The binder covered a surface of the DUF4242 domain-containing protein from Candidatus Thermoplasmatota made up of an exposed strand, the helix beside it and the loop joining them.

Target sequence: MTHVIVVHSWEDAQKEKVMEFATKVISMAKEKKLPAGLKLISVDLAENKNMAVCHWEVDTLDHLMQVAGSLQPTWKIEAFVAKNMYKKGLF

Starting minibinder, 69 residues: SAYEEAFKDLDLTPEQRAELEARAEEVERSQGSDSAVIFSFSTPNVTYYFYLENLAGRPPRWYVRARRN

Computed backbone of the complex, before any changes:
Amino acid sequence: MTHVIVVHSWEDAQKEKVMEFATKVISMAKEKKLPAGLKLISVDLAENKNMAVCHWEVDTLDHLMQVAGSLQPTWKIEAFVAKNMYKKGLF
Amino acid sequence: SAYEEAFKDLDLTPEQRAELEARAEEVERSQGSDSAVIFSFSTPNVTYYFYLENLAGRPPRWYVRARRN
Repeated sequence: MTHVIVVHSWEDAQKEKVMEFATKVISMAKEKKLPAGLKLISVDLAENKNMAVCHWEVDTLDHLMQVAGSLQPTWKIEAFVAKNMYKKGLF
Repeated sequence: SAYEEAFKDLDLTPEQRAELEARAEEVERSQGSDSAVIFSFSTPNVTYYFYLENLAGRPPRWYVRARRN
């Protein structure tokens, strides 16, 4: 599995569509309805910056981006492979 | 450049094409290996969805889909 960071950036007019998309994806994760090979780890929303950062564990970057593209987002999505250098294991 | 072939048949005015190509150049310049970008570009009649994939060891690949508004 490969760790991927996904950054969403939008304009104010797109906010409702972004939140609808995020709600749908988070629901799919909670209900274990995401495609096999895609695991949502976290979603961080920076509402005052019109940005969200998502962490994923995926079989391939291409698979994640094919699924994301199939939902026809109208805002910018950037994804990149990342190495987790530190994660505090307090819990 | 890799985006010129992918964009050649799009129905764009010269001004729209220049704007799109400026975005594509910035996207290509900012992307490292093992990354991807999705964005869209709308005209009154058509929305174009762009996907750039930049995998290690491979040239950048652009994909374009169109949807009538």

All structures and binding effects here were computed rather than measured. At the start, the binder's first strand paired with the target's strand through backbone hydrogen bonds to Ile77, Ala79 and Val81, while its second and third strands reached the helix and loop.

## Trial 1: V37L

V37L lengthened binder Val37, which rested against target Lys76 and Glu78. Were the binder to take on this mutation, the predicted result would be a loss of binding. No reliable pose emerged, and the start remained the current lead. Valine's preference for strands may have mattered.

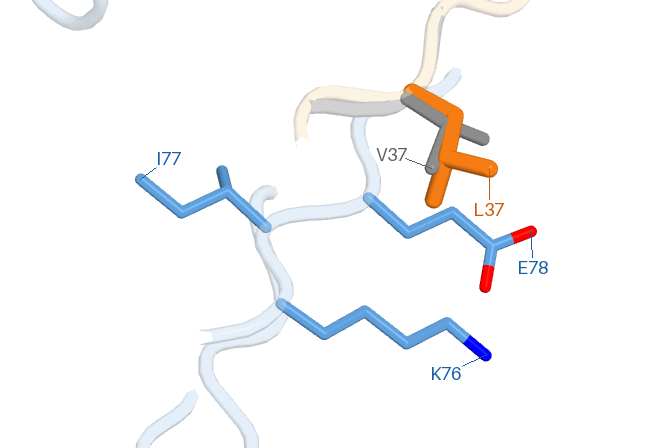
V37L, with the old side chain gray, the new one orange, and target Lys76, Ile77 and Glu78 blue. Only one of the repeated predictions is pictured each time, with dashes for its possible hydrogen bonds; the text counts only contacts that most of the models share.

## Trial 2: Q31I+Y49I

Binder Gln31, in a loop, had no lasting target contact, while second-strand Tyr49 touched target Gln72. With Q31I+Y49I, affinity was expected to increase, and the pair was carried forward. Ile31 made no lasting contact either, Ile49 kept Gln72, and first-strand contacts shifted toward target Pro73, Thr74 and Ile77. The smaller residue at 49 may have let that strand settle, but neither mutation was tested alone.

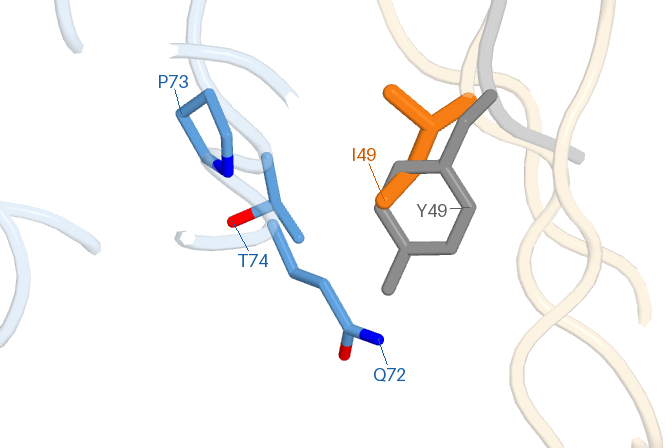
Y49I beside target Gln72, Pro73 and Thr74.

## Trial 3: A36V

A36V enlarged binder Ala36, which touched target Met65 and paired with Ala79. Against the current lead, it lowered predicted affinity. Val36 added target Leu61, but binder Ile38 lost target Pro73 and binder Tyr51 lost its hydrogen bond to target Gly69, suggesting that the bulk displaced its neighbours.

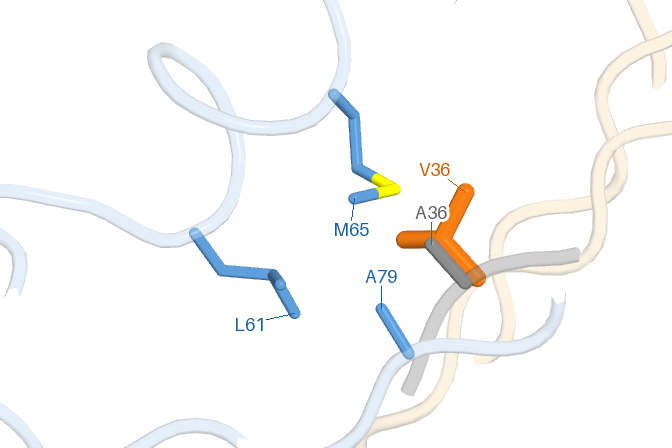
A36V with target Leu61, Met65 and Ala79.

## Trial 4: E53Y

E53Y replaced the binder's second-strand Glu53, which sat near the like-charged target Asp62. It appeared inconsequential for modelled binding and was not kept. Tyr53 hydrogen-bonded to Asp62 and touched target Met65, but contacts lost elsewhere, with target Leu61, Gly69 and Pro73, may have cancelled the gain.

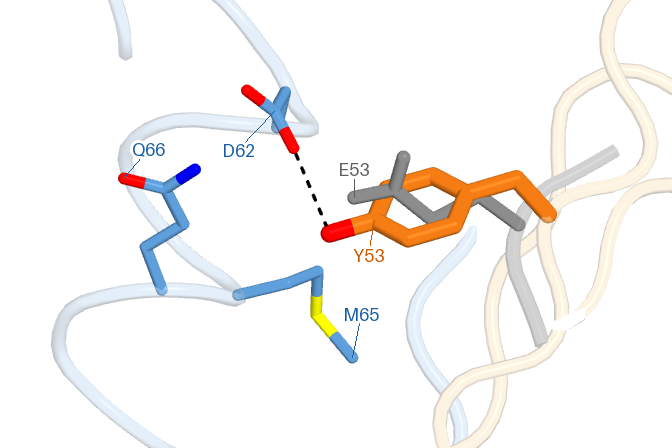
E53Y near target Asp62, Met65 and Gln66.

## Trial 5: A36Y

A36Y put a ring where binder Ala36 met target Met65. The variant's affinity was estimated to be lower than the current lead's. Tyr36 reached target Leu61, but binder Asp34 and Ser35 let go of target Val81 and Phe80. As with valine, extra bulk seemed to cost more than it gained.

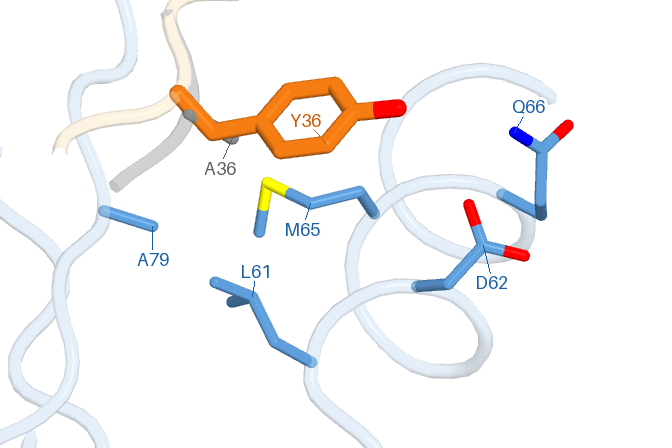
A36Y among target Leu61, Asp62, Met65, Gln66 and Ala79.

## Trial 6: S40E

Binder Ser40 lay against target Thr74 and hydrogen-bonded to its backbone. Built from the current lead, the S40E variant was predicted to be much the weaker binder. It could not be placed reliably; a long, charged side chain probably did not fit so close to the loop.

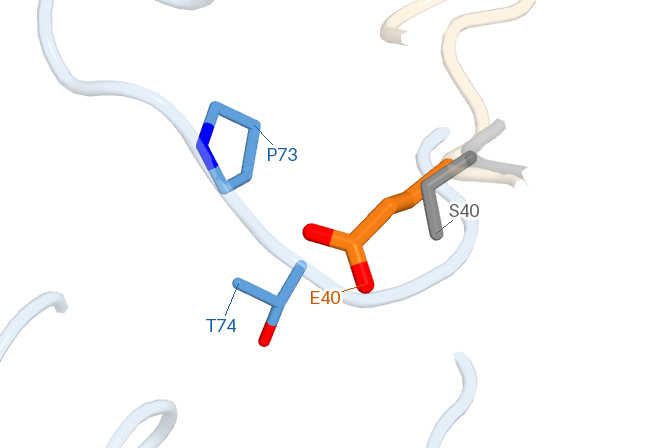
S40E beside target Pro73 and Thr74.

## Trial 7: A36V+S40A

A36V+S40A changed the binder residues touching target Met65 and Thr74. Were the binder to adopt both, a loss of binding would be expected. Val36 again reached target Leu61, and Ala40 touched target Gln72 and made a backbone hydrogen bond with Pro73. Hydrogen bonds formed to target Lys76 and Glu78, but Phe80 and Val81 were released, suggesting a shifted strand. Since A36V had also lost alone, the effect of S40A stayed unclear.

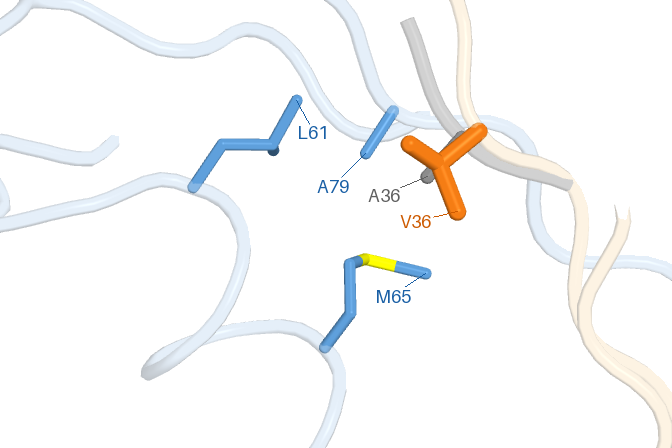
A36V against target Leu61, Met65 and Ala79.

## Trial 8: I38M

Binder Ile38 nestled among target Met65, Pro73 and Ile77. In the event of I38M, affinity was predicted to stay about level, and the current lead stood. Met38 kept those contacts and added target Ala68 and Gly69, while binder Tyr51 lost Gly69. One hydrophobic side chain apparently served about as well as the other.

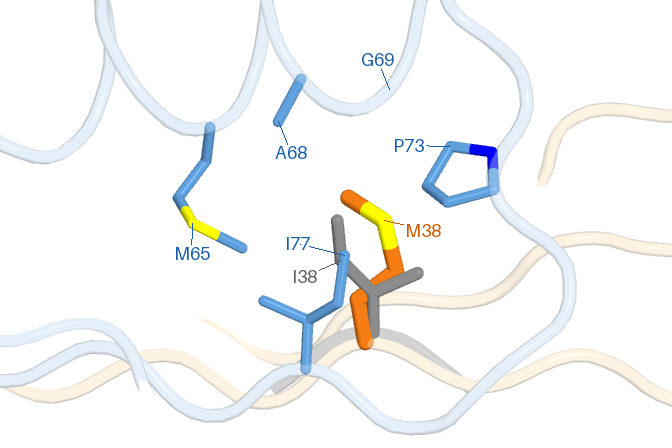
I38M among target Met65, Ala68, Gly69, Pro73 and Ile77.

## Trial 9: I38K

I38K placed lysine where binder Ile38 met target Met65, Pro73 and Ile77. Relative to the current lead, it sharply lowered computed affinity. No dependable pose was found, plausibly because burying a charge in this nonpolar patch was costly.

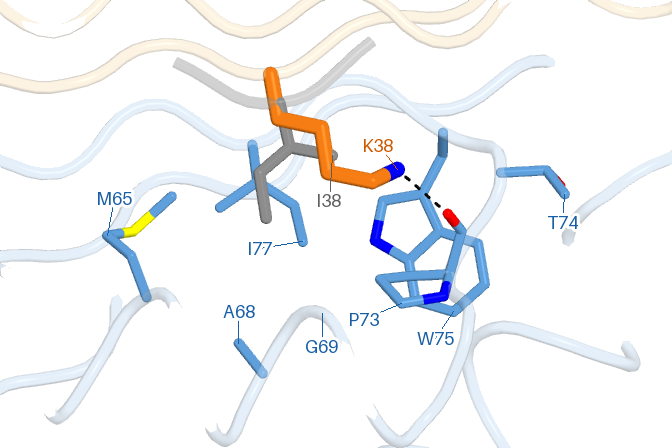
I38K with target residues including Met65, Pro73, Trp75 and Ile77.

## Trial 10: S35F+L55I

Binder Ser35 touched target Phe80, and Leu55, in a binder loop, touched target Leu61. S35F+L55I appeared detrimental to predicted binding. Phe35 lay against target Glu78 and Phe80, whereas Ile55 only grazed Leu61. Looser packing there may have contributed, though the two mutations were not separated.

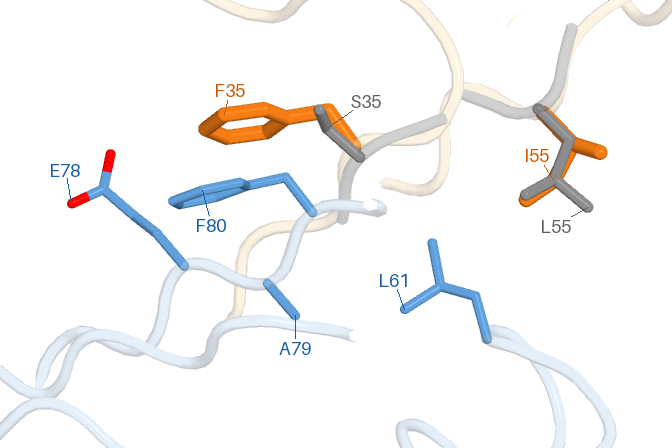
S35F+L55I with target Leu61, Glu78, Ala79 and Phe80.

## Trial 11: Y51N

The binder's second-strand Tyr51 lay on target Gly69 and hydrogen-bonded to its backbone. The Y51N variant's affinity was estimated to be far higher than the current lead's, and it was carried forward. Asn51 only brushed target Met65 and Gln66, but binder Glu53 and Tyr63 now engaged Gln66, and binder Ile38 regained target Ala68. Removing the ring probably let the sheet seat better against the helix.

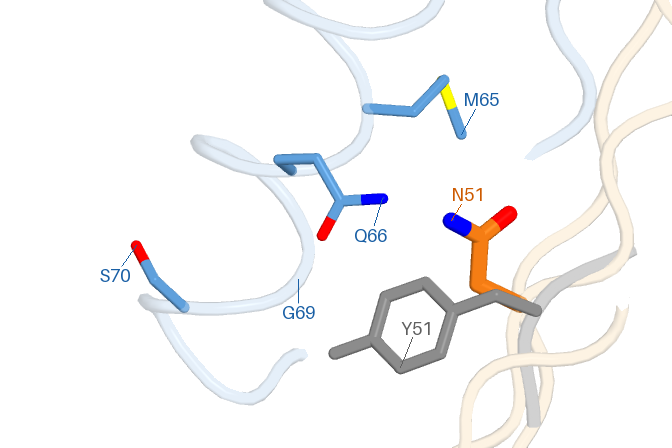
Y51N facing target Met65, Gln66, Gly69 and Ser70.

## Trial 12: A36V+I38M

Binder Ala36 and Ile38 both touched target Met65, with Ile38 also on Ala68. Built from the new lead, A36V+I38M was modelled as by far the weaker binder. Val36 added target Leu61 and Met38 traded Ala68 for Gly69, while binder Glu53 lost its bond to target Gln66. Crowding at 36 would fit earlier trials, but the methionine's share was unknown.

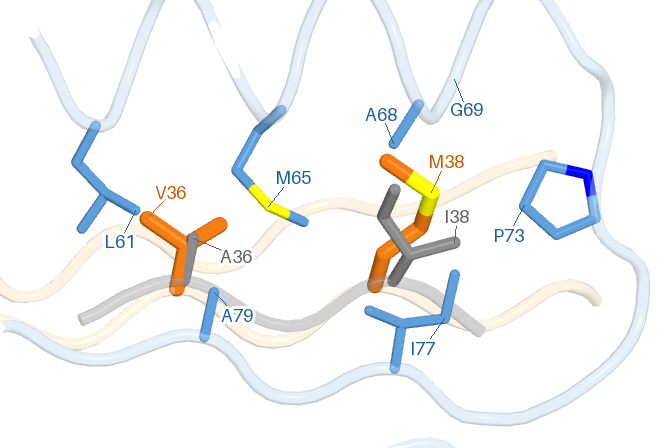
A36V+I38M with target residues including Leu61, Met65, Ala68 and Gly69.

## Trial 13: R65L

The binder's third-strand Arg65 hydrogen-bonded to target Gln66 and lay across Gly69 and Ser70. With R65L, affinity was expected to fall steeply. Leu65 kept only Gly69, and binder Glu53 and Tyr63 also lost Gln66, although binder Arg61 gained a salt bridge to target Asp62. Arg65 probably helped organize the contacts around Gln66.

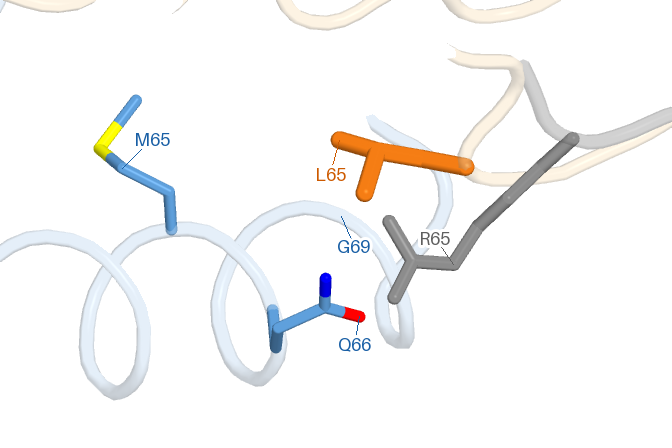
R65L near target Met65, Gln66 and Gly69, with the old binder laid onto the new pose.

## Trial 14: I38Q

I38Q put an amide where binder Ile38 touched target Met65 and Ala68. With the current lead as baseline, it greatly lowered predicted affinity. Gln38 hydrogen-bonded to the backbone of target Pro73 and Trp75 and touched Ile77, but left the helix, and contacts with target Gln66 thinned. Polar bonds apparently could not replace hydrophobic packing.

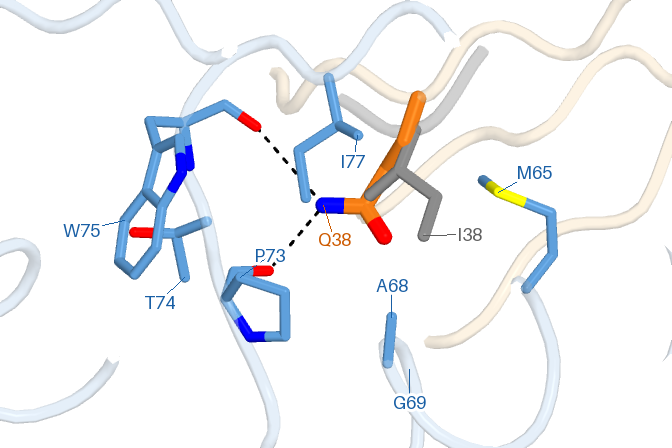
I38Q amid target residues including Met65, Ala68, Pro73, Trp75 and Ile77.

## Trial 15: R67D

The binder's third-strand Arg67 rested on target Gln72, near the like-charged Lys17. R67D appeared highly detrimental to modelled binding. Asp67 scarcely reached Gln72, and binder Glu53, Tyr63 and Arg65 all lost interactions with target Gln66. Arginine's reach seemed to matter more than its possible repulsion by Lys17.

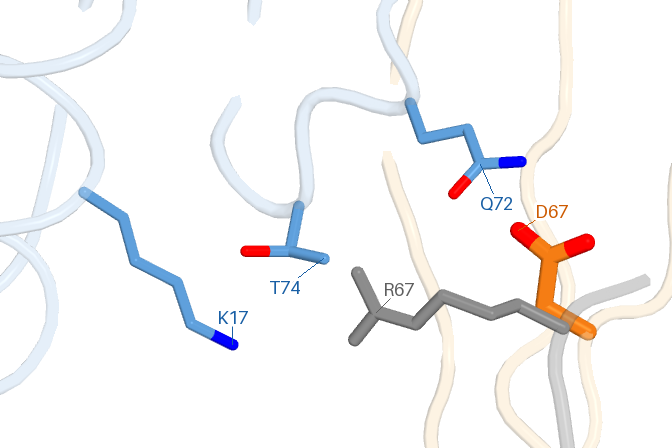
R67D near target Lys17, Gln72 and Thr74.

## Trial 16: L55I+Y63G

Binder Leu55 touched target Leu61, and the binder's third-strand Tyr63 leaned on target Gln66. The affinity of L55I+Y63G was estimated to be far below the current lead's. Ile55 kept Leu61, but Gly63 made no lasting contact, and the hydrogen bonds to Gln66 disappeared. Glycine may have loosened the strand as well as removing the ring, though its effect was not isolated.

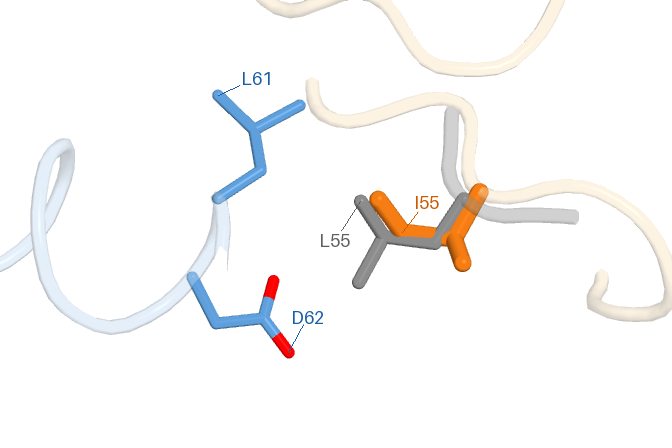
L55I beside target Leu61 and Asp62.

## The final design and what the target favored

The best design carried Q31I+Y49I+Y51N and was predicted to bind far better than the start, with a confidently modelled interface.

Final sequence: SAYEEAFKDLDLTPEQRAELEARAEEVERSIGSDSAVIFSFSTPNVTYIFNLENLAGRPPRWYVRARRN

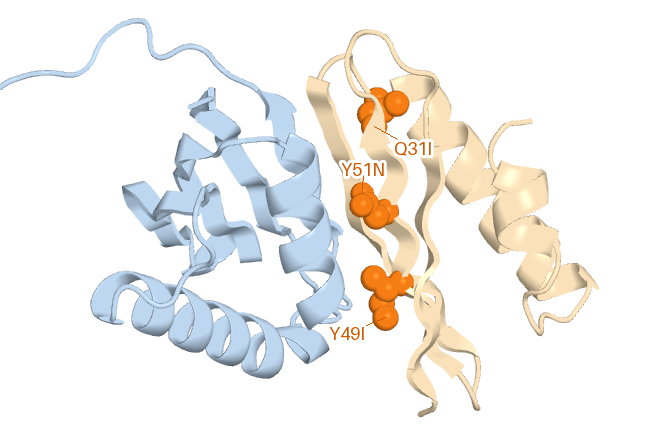
The final complex, with the target pale blue, the binder pale orange and side chains differing from the start as orange spheres.

The predictions favored a binder strand paired with the target's through positions 34, 36 and 38. It fared best with a small alanine at 36, valine at 37, a hydrophobic residue such as isoleucine at 38, and serine at 40 against target Thr74. In the second strand, they favored asparagine over tyrosine at 51, and isoleucine at 49, tested only alongside Q31I. Binder Glu53, Tyr63 and Arg65 supplied polar and aromatic contacts around target Gln66, flanked by Leu55 on target Leu61 and the long Arg67 on target Gln72.

The predictions argued against bulk at 36, charged or polar residues at 38, glutamate at 40 and shorter side chains along the third strand's contact face. Neither removing a like-charge pairing nor adding local contacts was enough when contacts elsewhere gave way.